# Fitting an antibody Fv to an XRE-family helix-turn-helix domain

The surface this antibody covers combines the exposed face of a helix, a neighbouring helix end and its adjoining loop. It mixes hydrophobic side chains with several acidic ones, and belongs to an XRE-family helix-turn-helix domain of a DNA-binding transcriptional regulator from Lactobacillales. All structures and outcomes here are model predictions, and none comes from an experiment.

Target sequence: MKNKVRGYRTMGGYNQKQLADILEITPQSLSAKENGRRSFNDFEKVLLLDLFKEIEPELTIDKLFFDQEVSKS

Starting Fv: VH: EVKLVESGEGLVKPGGSLKLSCAASGFTLKNSVMSWVRQTPEKRLDWVAYIIEPINSIYYADTVKGRFTISRDNARNTLYLQMSSLKSEDTAMYYCTRYAIIRYKLPIPVWGTGTTVTVSS VL: DIVMTQSQKFMSTSVGDRVSVTCKASQNVYKKVAWYQQKSGQSPKVVIYSASTRFSGVPDRFTGSGSGTDFTLTISNVQSEDLAEYFCHQNYDELITFGGGTKLEIK

Predicted structure:
Amino acid sequence: MKNKVRGYRTMGGYNQKQLADILEITPQSLSAKENGRRSFNDFEKVLLLDLFKEIEPELTIDKLFFDQEVSKS
Amino acid sequence: EVKLVESGEGLVKPGGSLKLSCAASGFTLKNSVMSWVRQTPEKRLDWVAYIIEPINSIYYADTVKGRFTISRDNARNTLYLQMSSLKSEDTAMYYCTRYAIIRYKLPIPVWGTGTTVTVSS
Amino acid sequence: DIVMTQSQKFMSTSVGDRVSVTCKASQNVYKKVAWYQQKSGQSPKVVIYSASTRFSGVPDRFTGSGSGTDFTLTISNVQSEDLAEYFCHQNYDELITFGGGTKLEIK
């Protein structure tokens, strides 16, 4: 499953360690989630959406966590 | 000034139904993360359901899945819990709760006053 | 489900003492633990979140510590108004769970 978390993280100036600290997970776990090997849980999605709306106020959950085959709702 | 007030308390027989309401004031339910948590007579806290509007997600504890429905009416600023097929183990004080995003964390700083559901033969 | 265990059901202390309430998670929950205080006849109130962050308005005699699986709520200089039941809670997982509670009694 694909997501744009890495893209928005980079635009916001966060490295993986910084964002992992914000989410209270390891950098390895964040890497797996950014690459789509593990899913973000819904609490993490809420926090990321709130954080990245500082960059793009109209950001939607579907844009951030887009998946052509599966959508979370 | 943020407040949650539950209502709909009742004594019902097993297999019965009951609908709980939670009136919110001081904030808008729209775009909020809300839940129902219950406290058993033994004082155990059990999460029941939550609704996460910002990401269009609803979750239920396995023990209530298929029997309870969480919903809301944004115009009335009210959260609901429709309970059916009630069992004696559903006897509890039911709290409506609101999460907050504080420094990128999600504590539960707002709890309602609670409403009692008793399921007894 | 992630089980949160508070092995101490009751603790007795005196005003002015230091007391520690413990909570153990069945798996790594990182720092995604909160502590709630419930006084008799009242709703729970958050005291600590993110393992060690004091909620606004909570006296500084309340401190939280731990990460991973072992968490502690410490109350220094215990006051009579600290008579309450204390619950830990994890929100690492969407299936959030609470500890069984620890009732603090003041002599």

Numbering is sequential along each chain, without antibody insertion codes. The prefixes H: and L: mark the binder's heavy and light chains, and unprefixed residues belong to the target.

At the outset, CDR-H2 and CDR-L3 gather around Asp42 and Phe43, CDR-H3 reaches across Val46 and Leu47 to Ile22, and CDR-L1 lies by the Glu24 loop. Each mutant is compared with the parent sequence, meaning the best design so far.

## L:K32N

The predicted binding outcome for L:K32N is a wash. L:Lys32 forms a salt bridge with Glu44, hydrogen-bonds to the Leu23 backbone and rests against Glu24. The shorter, neutral asparagine keeps only the Glu24 contact. The lysine's polar interactions apparently add little net benefit, perhaps because they compete with water. The parent sequence stays.

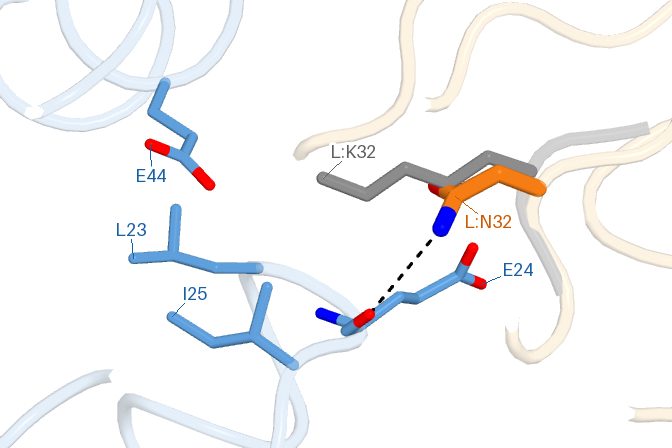
L:K32N near Leu23, Glu24, Ile25 and Glu44, with the old side chain gray, the new one orange and target residues blue. These views use one predicted model apiece and draw its polar contacts as dashes; some don't hold up in repeat predictions, and the text doesn't count them.

## H:P54Y/H:I101V/L:Y30F

Per the model, H:P54Y/H:I101V/L:Y30F moves binding sharply upward. In CDR-H2, a proline that only grazes Leu49 and Ile61 becomes a tyrosine lying against Leu49. In CDR-H3, the smaller H:Val101 keeps Asp50 but gives up Val46, which H:Ile52 picks up. In CDR-L1, L:Phe30 sits against Glu24 and Ile25, whereas the tyrosine met Thr26.

H:Tyr50 also gains a hydrogen bond to Asp42 as H:Tyr59 loses its own. Better hydrophobic fit is a plausible explanation, though no single mutation can take the credit. This mutant becomes the parent sequence.

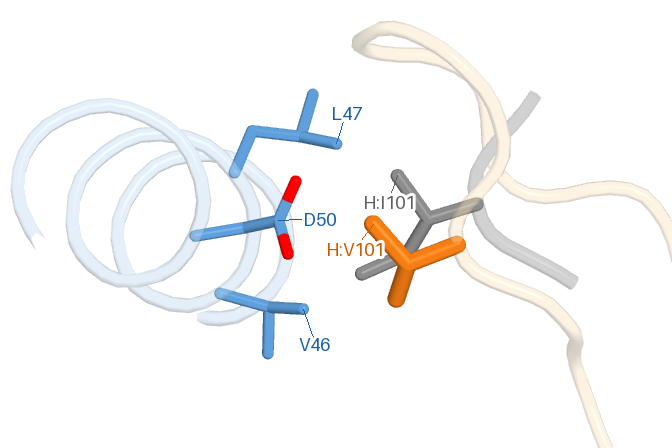
H:I101V beside Val46, Leu47 and Asp50.

## H:Y99D

H:Y99D has lower predicted affinity than the parent sequence and is dropped. H:Tyr99 only brushes Phe43, and the aspartate makes no lasting contact. H:Arg103 gains a salt bridge to Asp50, but H:Val33 loses Val46 and H:Val101 loses Asp50. Replacing a ring with a charge at the base of CDR-H3 may disturb how the loop sits in this background.

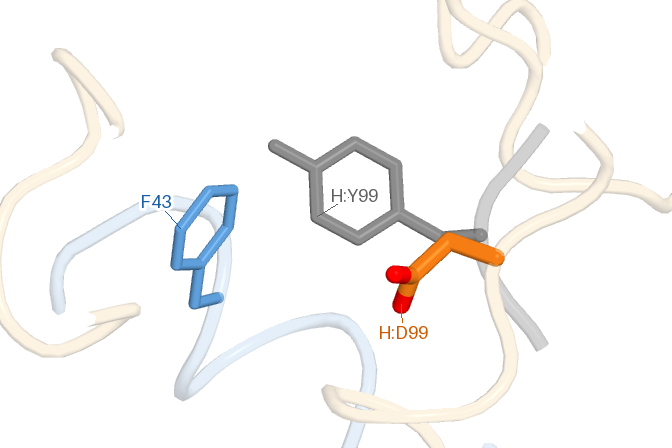
H:Y99D near Phe43.

## H:Y50F/H:I55L/L:S50A

I'd call H:Y50F/H:I55L/L:S50A a loser for predicted binding. H:Phe50 still meets Phe43 but, lacking a hydroxyl, cannot hydrogen-bond to Asp42. H:Leu55 keeps Asp42 and Ile61 and adds Lys45, while L:Ala50 in CDR-L2 loses the serine's faint contact with Glu24.

H:Tyr59 takes over bonding to Asp42, and L:Tyr92 loses its backbone hydrogen bond to Asn41. I suspect the missing H:Tyr50 hydroxyl, but the mutations are not separated. None is kept.

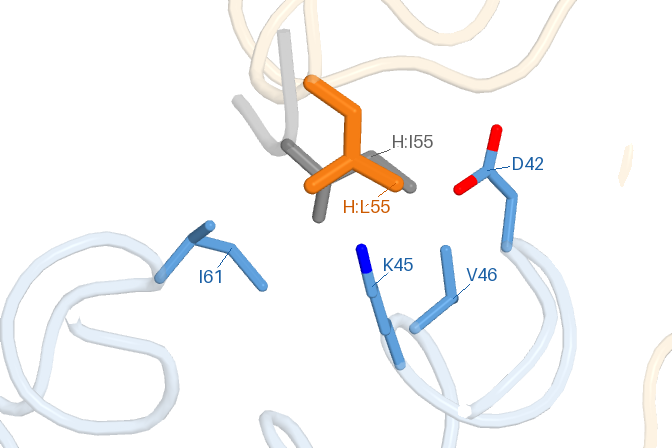
H:I55L among Asp42, Lys45, Val46 and Ile61.

## H:Y50K

The computed binding outcome for H:Y50K is a large loss. H:Tyr50 serves adjacent target residues, offering its ring to Phe43 and its hydroxyl to Asp42. Lysine might seem a good partner for the aspartate, but the model cannot place this complex reliably, so there are no new contacts to interpret. Presumably a flexible, charged chain is a poor substitute for that ring. The tyrosine stays.

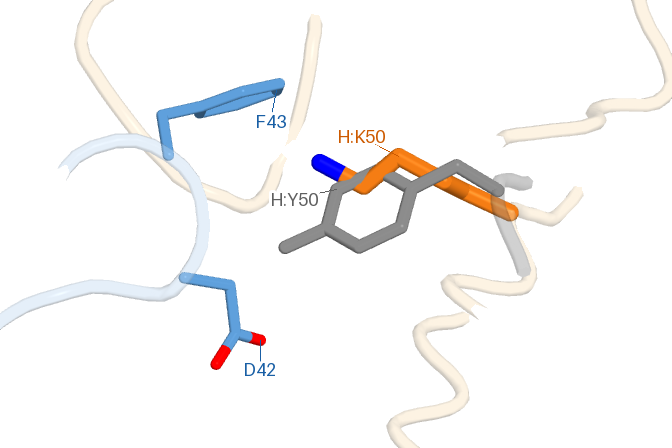
H:Y50K with Asp42 and Phe43.

## H:S57Y

In the model, binding falls steeply with H:S57Y. The CDR-H2 serine hydrogen-bonds to Asp42, whereas the tyrosine leans against Asp42 and bonds to Lys45 instead. New hydrogen bonds from CDR-H3 to Glu54 and the Ile22 backbone do not rescue the mutant. The ring probably puts its hydroxyl too far out for the aspartate, and the serine is retained.

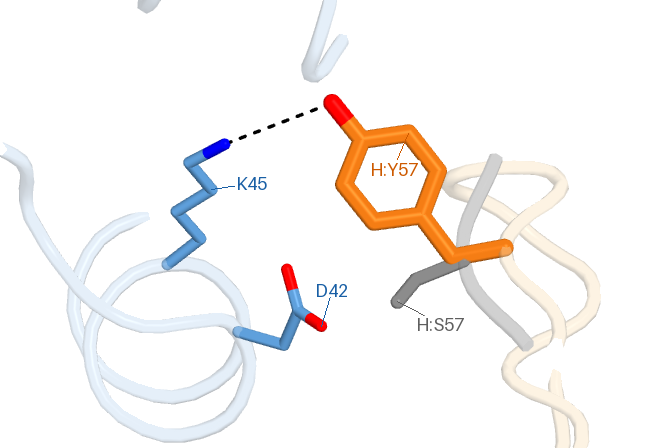
H:S57Y beside Asp42 and Lys45.

## H:Y104F

H:Y104F has a predicted affinity similar to that of the parent sequence, which stays. Both rings sit against Ile22 and Leu51. The tyrosine's starting hydrogen bond to Glu54 is already absent in this parent sequence, so the hydroxyl has little to lose. The ring appears to do the useful work at this CDR-H3 position.

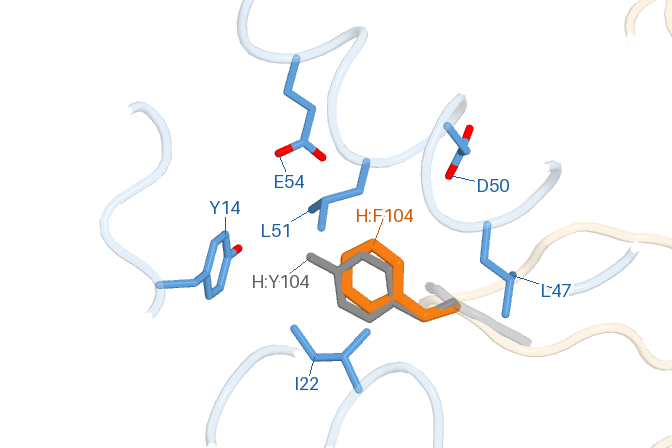
H:Y104F near Ile22, Leu47, Leu51 and Glu54.

## H:Y104F/L:V29F/L:F30L

I'd count H:Y104F/L:V29F/L:F30L as a setback for predicted binding. H:Phe104 now holds Ile22 but not Leu51. L:Leu30 keeps Ile25 and loses Glu24, and neither L:Val29 nor L:Phe29 engages the target. The L:Lys32 backbone also loses its bond to Glu24.

Since H:Y104F alone is neutral, suspicion falls on the CDR-L1 pair, which may reshape that loop. The mutant is set aside.

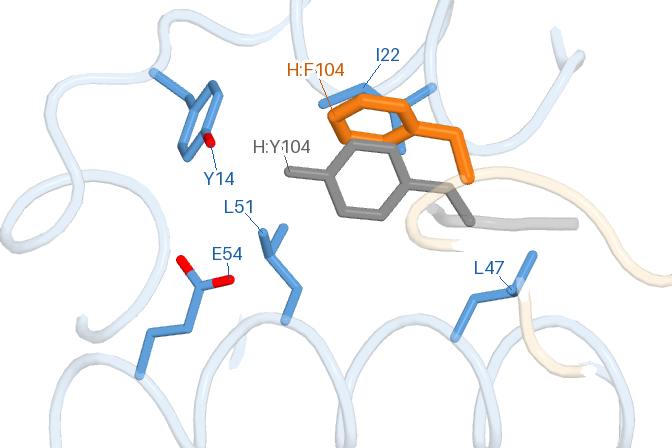
H:Y104F with Ile22, Leu47, Leu51 and Glu54.

## H:P107F

For H:P107F, the predicted binding outcome is a gain. Neither proline nor phenylalanine makes a persistent target contact, so the effect is probably indirect. Along CDR-H3, H:Val101 moves from Asp50 to Leu47, H:Leu106 lets go of Leu47, and H:Tyr104 regains its hydrogen bond to Glu54.

Removing proline's backbone constraint, or adding a ring within the antibody, may help the loop settle. H:P107F joins the parent sequence.

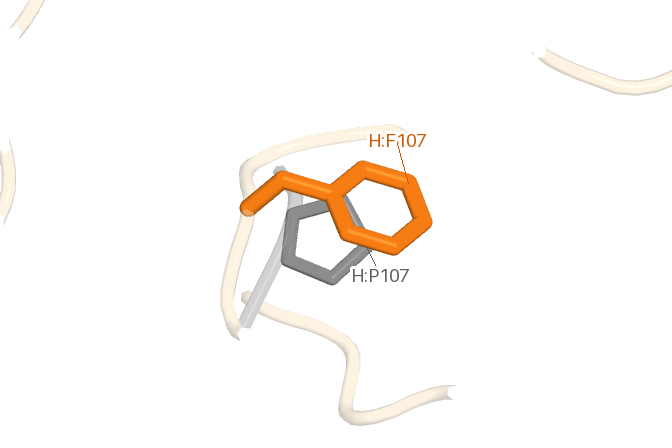
H:P107F, with no target residue close enough to be drawn.

## L:I96Q

Per the model, binding moves upward with L:I96Q. Isoleucine and glutamine both touch Phe43 from CDR-L3, and nearby L:Glu94 now touches it too. Glutamine can lay its methylene groups against a ring while offering a polar tip, but the contacts do not really explain the gain. The mutation is carried forward.

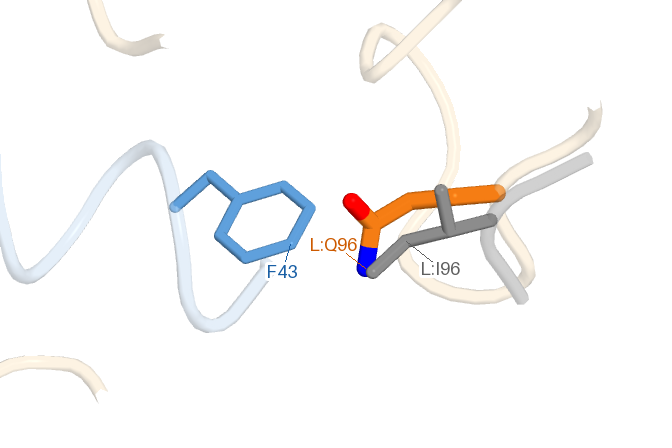
L:I96Q against Phe43.

## H:E53D/H:Y99D/H:P109A

H:E53D/H:Y99D/H:P109A leaves predicted affinity about where it was. None of these heavy-chain positions holds the target before or after, though H:Ile52 picks up Phe43. H:Y99D was unfavorable alone, so either its companions compensate or the newer background tolerates it. The parent sequence is unchanged.

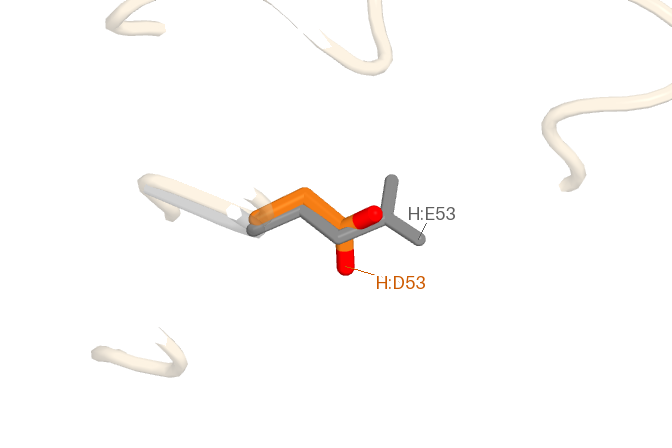
H:E53D, with no target residue near enough to be shown.

## H:S57T

I'd call H:S57T neutral for predicted binding. Threonine preserves the serine's hydrogen bond to Asp42 and adds some nonpolar contact with that residue. Set beside H:S57Y, this suggests that the site accepts an extra methyl group provided the hydroxyl stays close to the backbone. With nothing gained, serine remains.

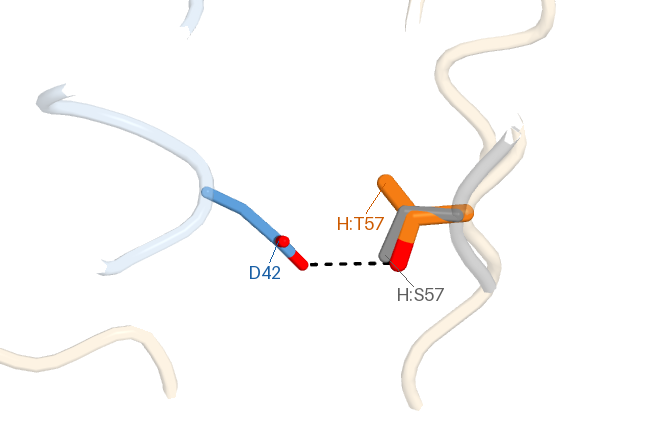
H:S57T beside Asp42.

## H:S57Y/H:Y104K/H:K105D

The modelled binding outcome for H:S57Y/H:Y104K/H:K105D is a heavy loss. H:Tyr57 again trades the Asp42 hydrogen bond for one to Lys45. H:Tyr104 had covered Ile22, Asp50 and Leu51 and bonded to Glu54, but the lysine only skims Asp21, Ile22, Glu24 and Leu47. H:Asp105 forfeits the salt bridge to Glu24, whose charge it now shares, and the antibody shifts on the target.

H:S57Y is very costly even alone, so the CDR-H3 mutations' share is uncertain. All are discarded.

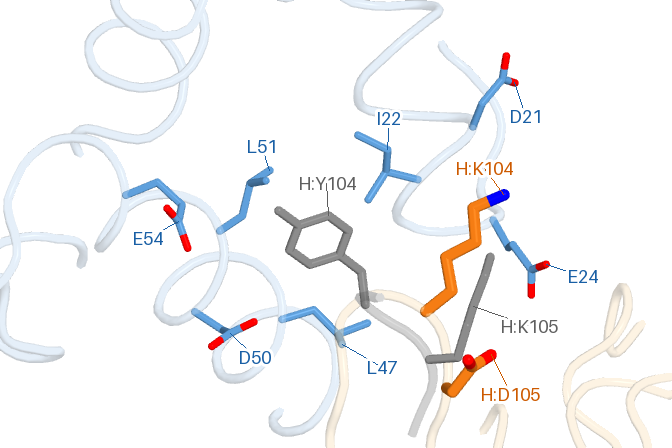
H:Y104K/H:K105D near Ile22, Glu24, Asp50, Leu51 and Glu54.

## L:F30Y/L:N91Y/L:E94N

According to the model, L:F30Y/L:N91Y/L:E94N sends binding far downward. L:Tyr30 keeps Glu24 and Ile25, although the L:Lys31 backbone loses its bond to Glu24. L:Tyr91, despite its size, makes less contact with Phe43 than the asparagine did. L:Asn94 still bonds to the Asp42 backbone but loses Asn41 and Phe43.

Removing L:Glu94's negative charge beside Asp42 ought to relieve repulsion, yet any benefit is outweighed, possibly by poorer CDR-L3 fit. The parent sequence stands.

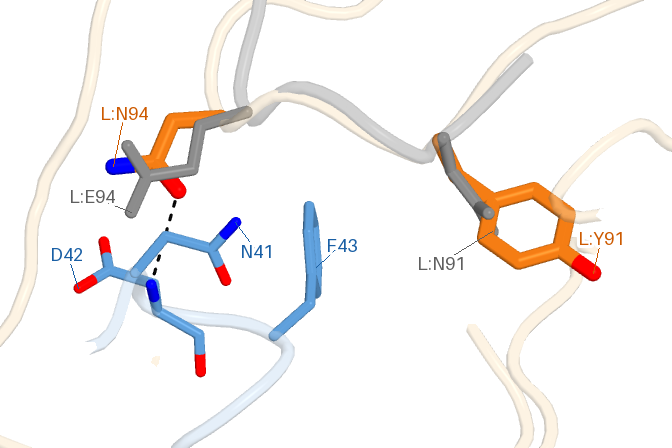
L:N91Y/L:E94N around Asn41, Asp42 and Phe43.

## H:Y54L/L:K31R/L:S50N

H:Y54L/L:K31R/L:S50N comes out with similar predicted affinity and is not adopted. H:Leu54 has only glancing contact with Leu49, Lys53 and Ile61, where the tyrosine sat firmly on Leu49. L:Arg31 preserves the backbone bond to Glu24, as one would expect of a side-chain swap, and L:Asn50 adds a hydrogen bond to Glu24. A small loss and a small gain may cancel, or neither may matter much.

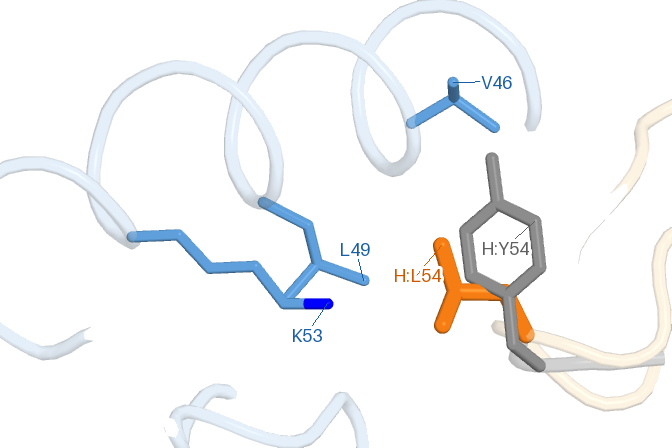
H:Y54L near Val46, Leu49 and Lys53.

## The resulting design

The best design is H:P54Y/H:I101V/H:P107F/L:Y30F/L:I96Q. Its predicted binding is far better than that of the starting Fv, and its interface is modelled with confidence.

Final Fv: VH: EVKLVESGEGLVKPGGSLKLSCAASGFTLKNSVMSWVRQTPEKRLDWVAYIIEYINSIYYADTVKGRFTISRDNARNTLYLQMSSLKSEDTAMYYCTRYAVIRYKLFIPVWGTGTTVTVSS VL: DIVMTQSQKFMSTSVGDRVSVTCKASQNVFKKVAWYQQKSGQSPKVVIYSASTRFSGVPDRFTGSGSGTDFTLTISNVQSEDLAEYFCHQNYDELQTFGGGTKLEIK

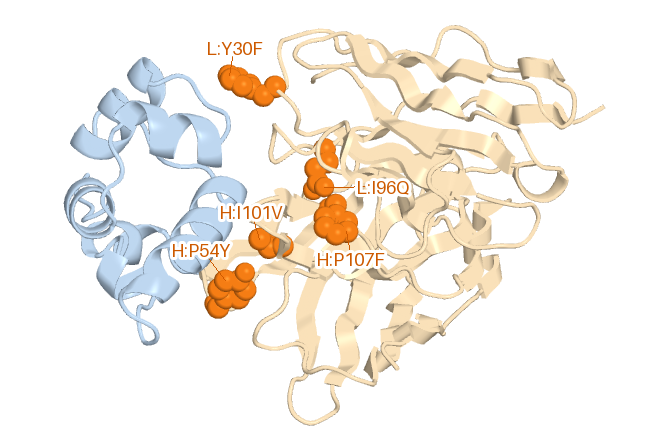
The whole final complex, with the target pale blue, the binder pale orange and side chains that differ from the start as orange spheres.

## What this target wants from a binder

The predictions favor a close fit around Asp42 and Phe43. That means tyrosine at H:50, reaching both, and a short hydroxyl side chain, serine or threonine, at H:57. H:Leu106, L:Asn91, L:Glu94 and L:Gln96 complete the surround of Phe43.

Farther out, the favored design lays H:Val33 and H:Ile52 on Val46, H:Val101 on Leu47, H:Tyr54 on Leu49 and L:Phe30 on Glu24 and Ile25, though these are not tested individually. Either tyrosine or phenylalanine at H:104 can cover Ile22 and Leu51. Glu24 is met by H:Lys105 and the CDR-L1 backbone. Away from the contact surface, phenylalanine is preferred to proline at H:107.

The clearest things to avoid are lysine at H:50 and tyrosine at H:57. The predictions also counsel caution, on evidence from combined mutations, about replacing the H:104 ring with a charge, reversing the H:105 charge, or adding bulk at L:29 or L:91. Charge matching alone is a poor guide here: the Glu44 salt bridge appears dispensable, and the best design keeps a glutamate beside Asp42.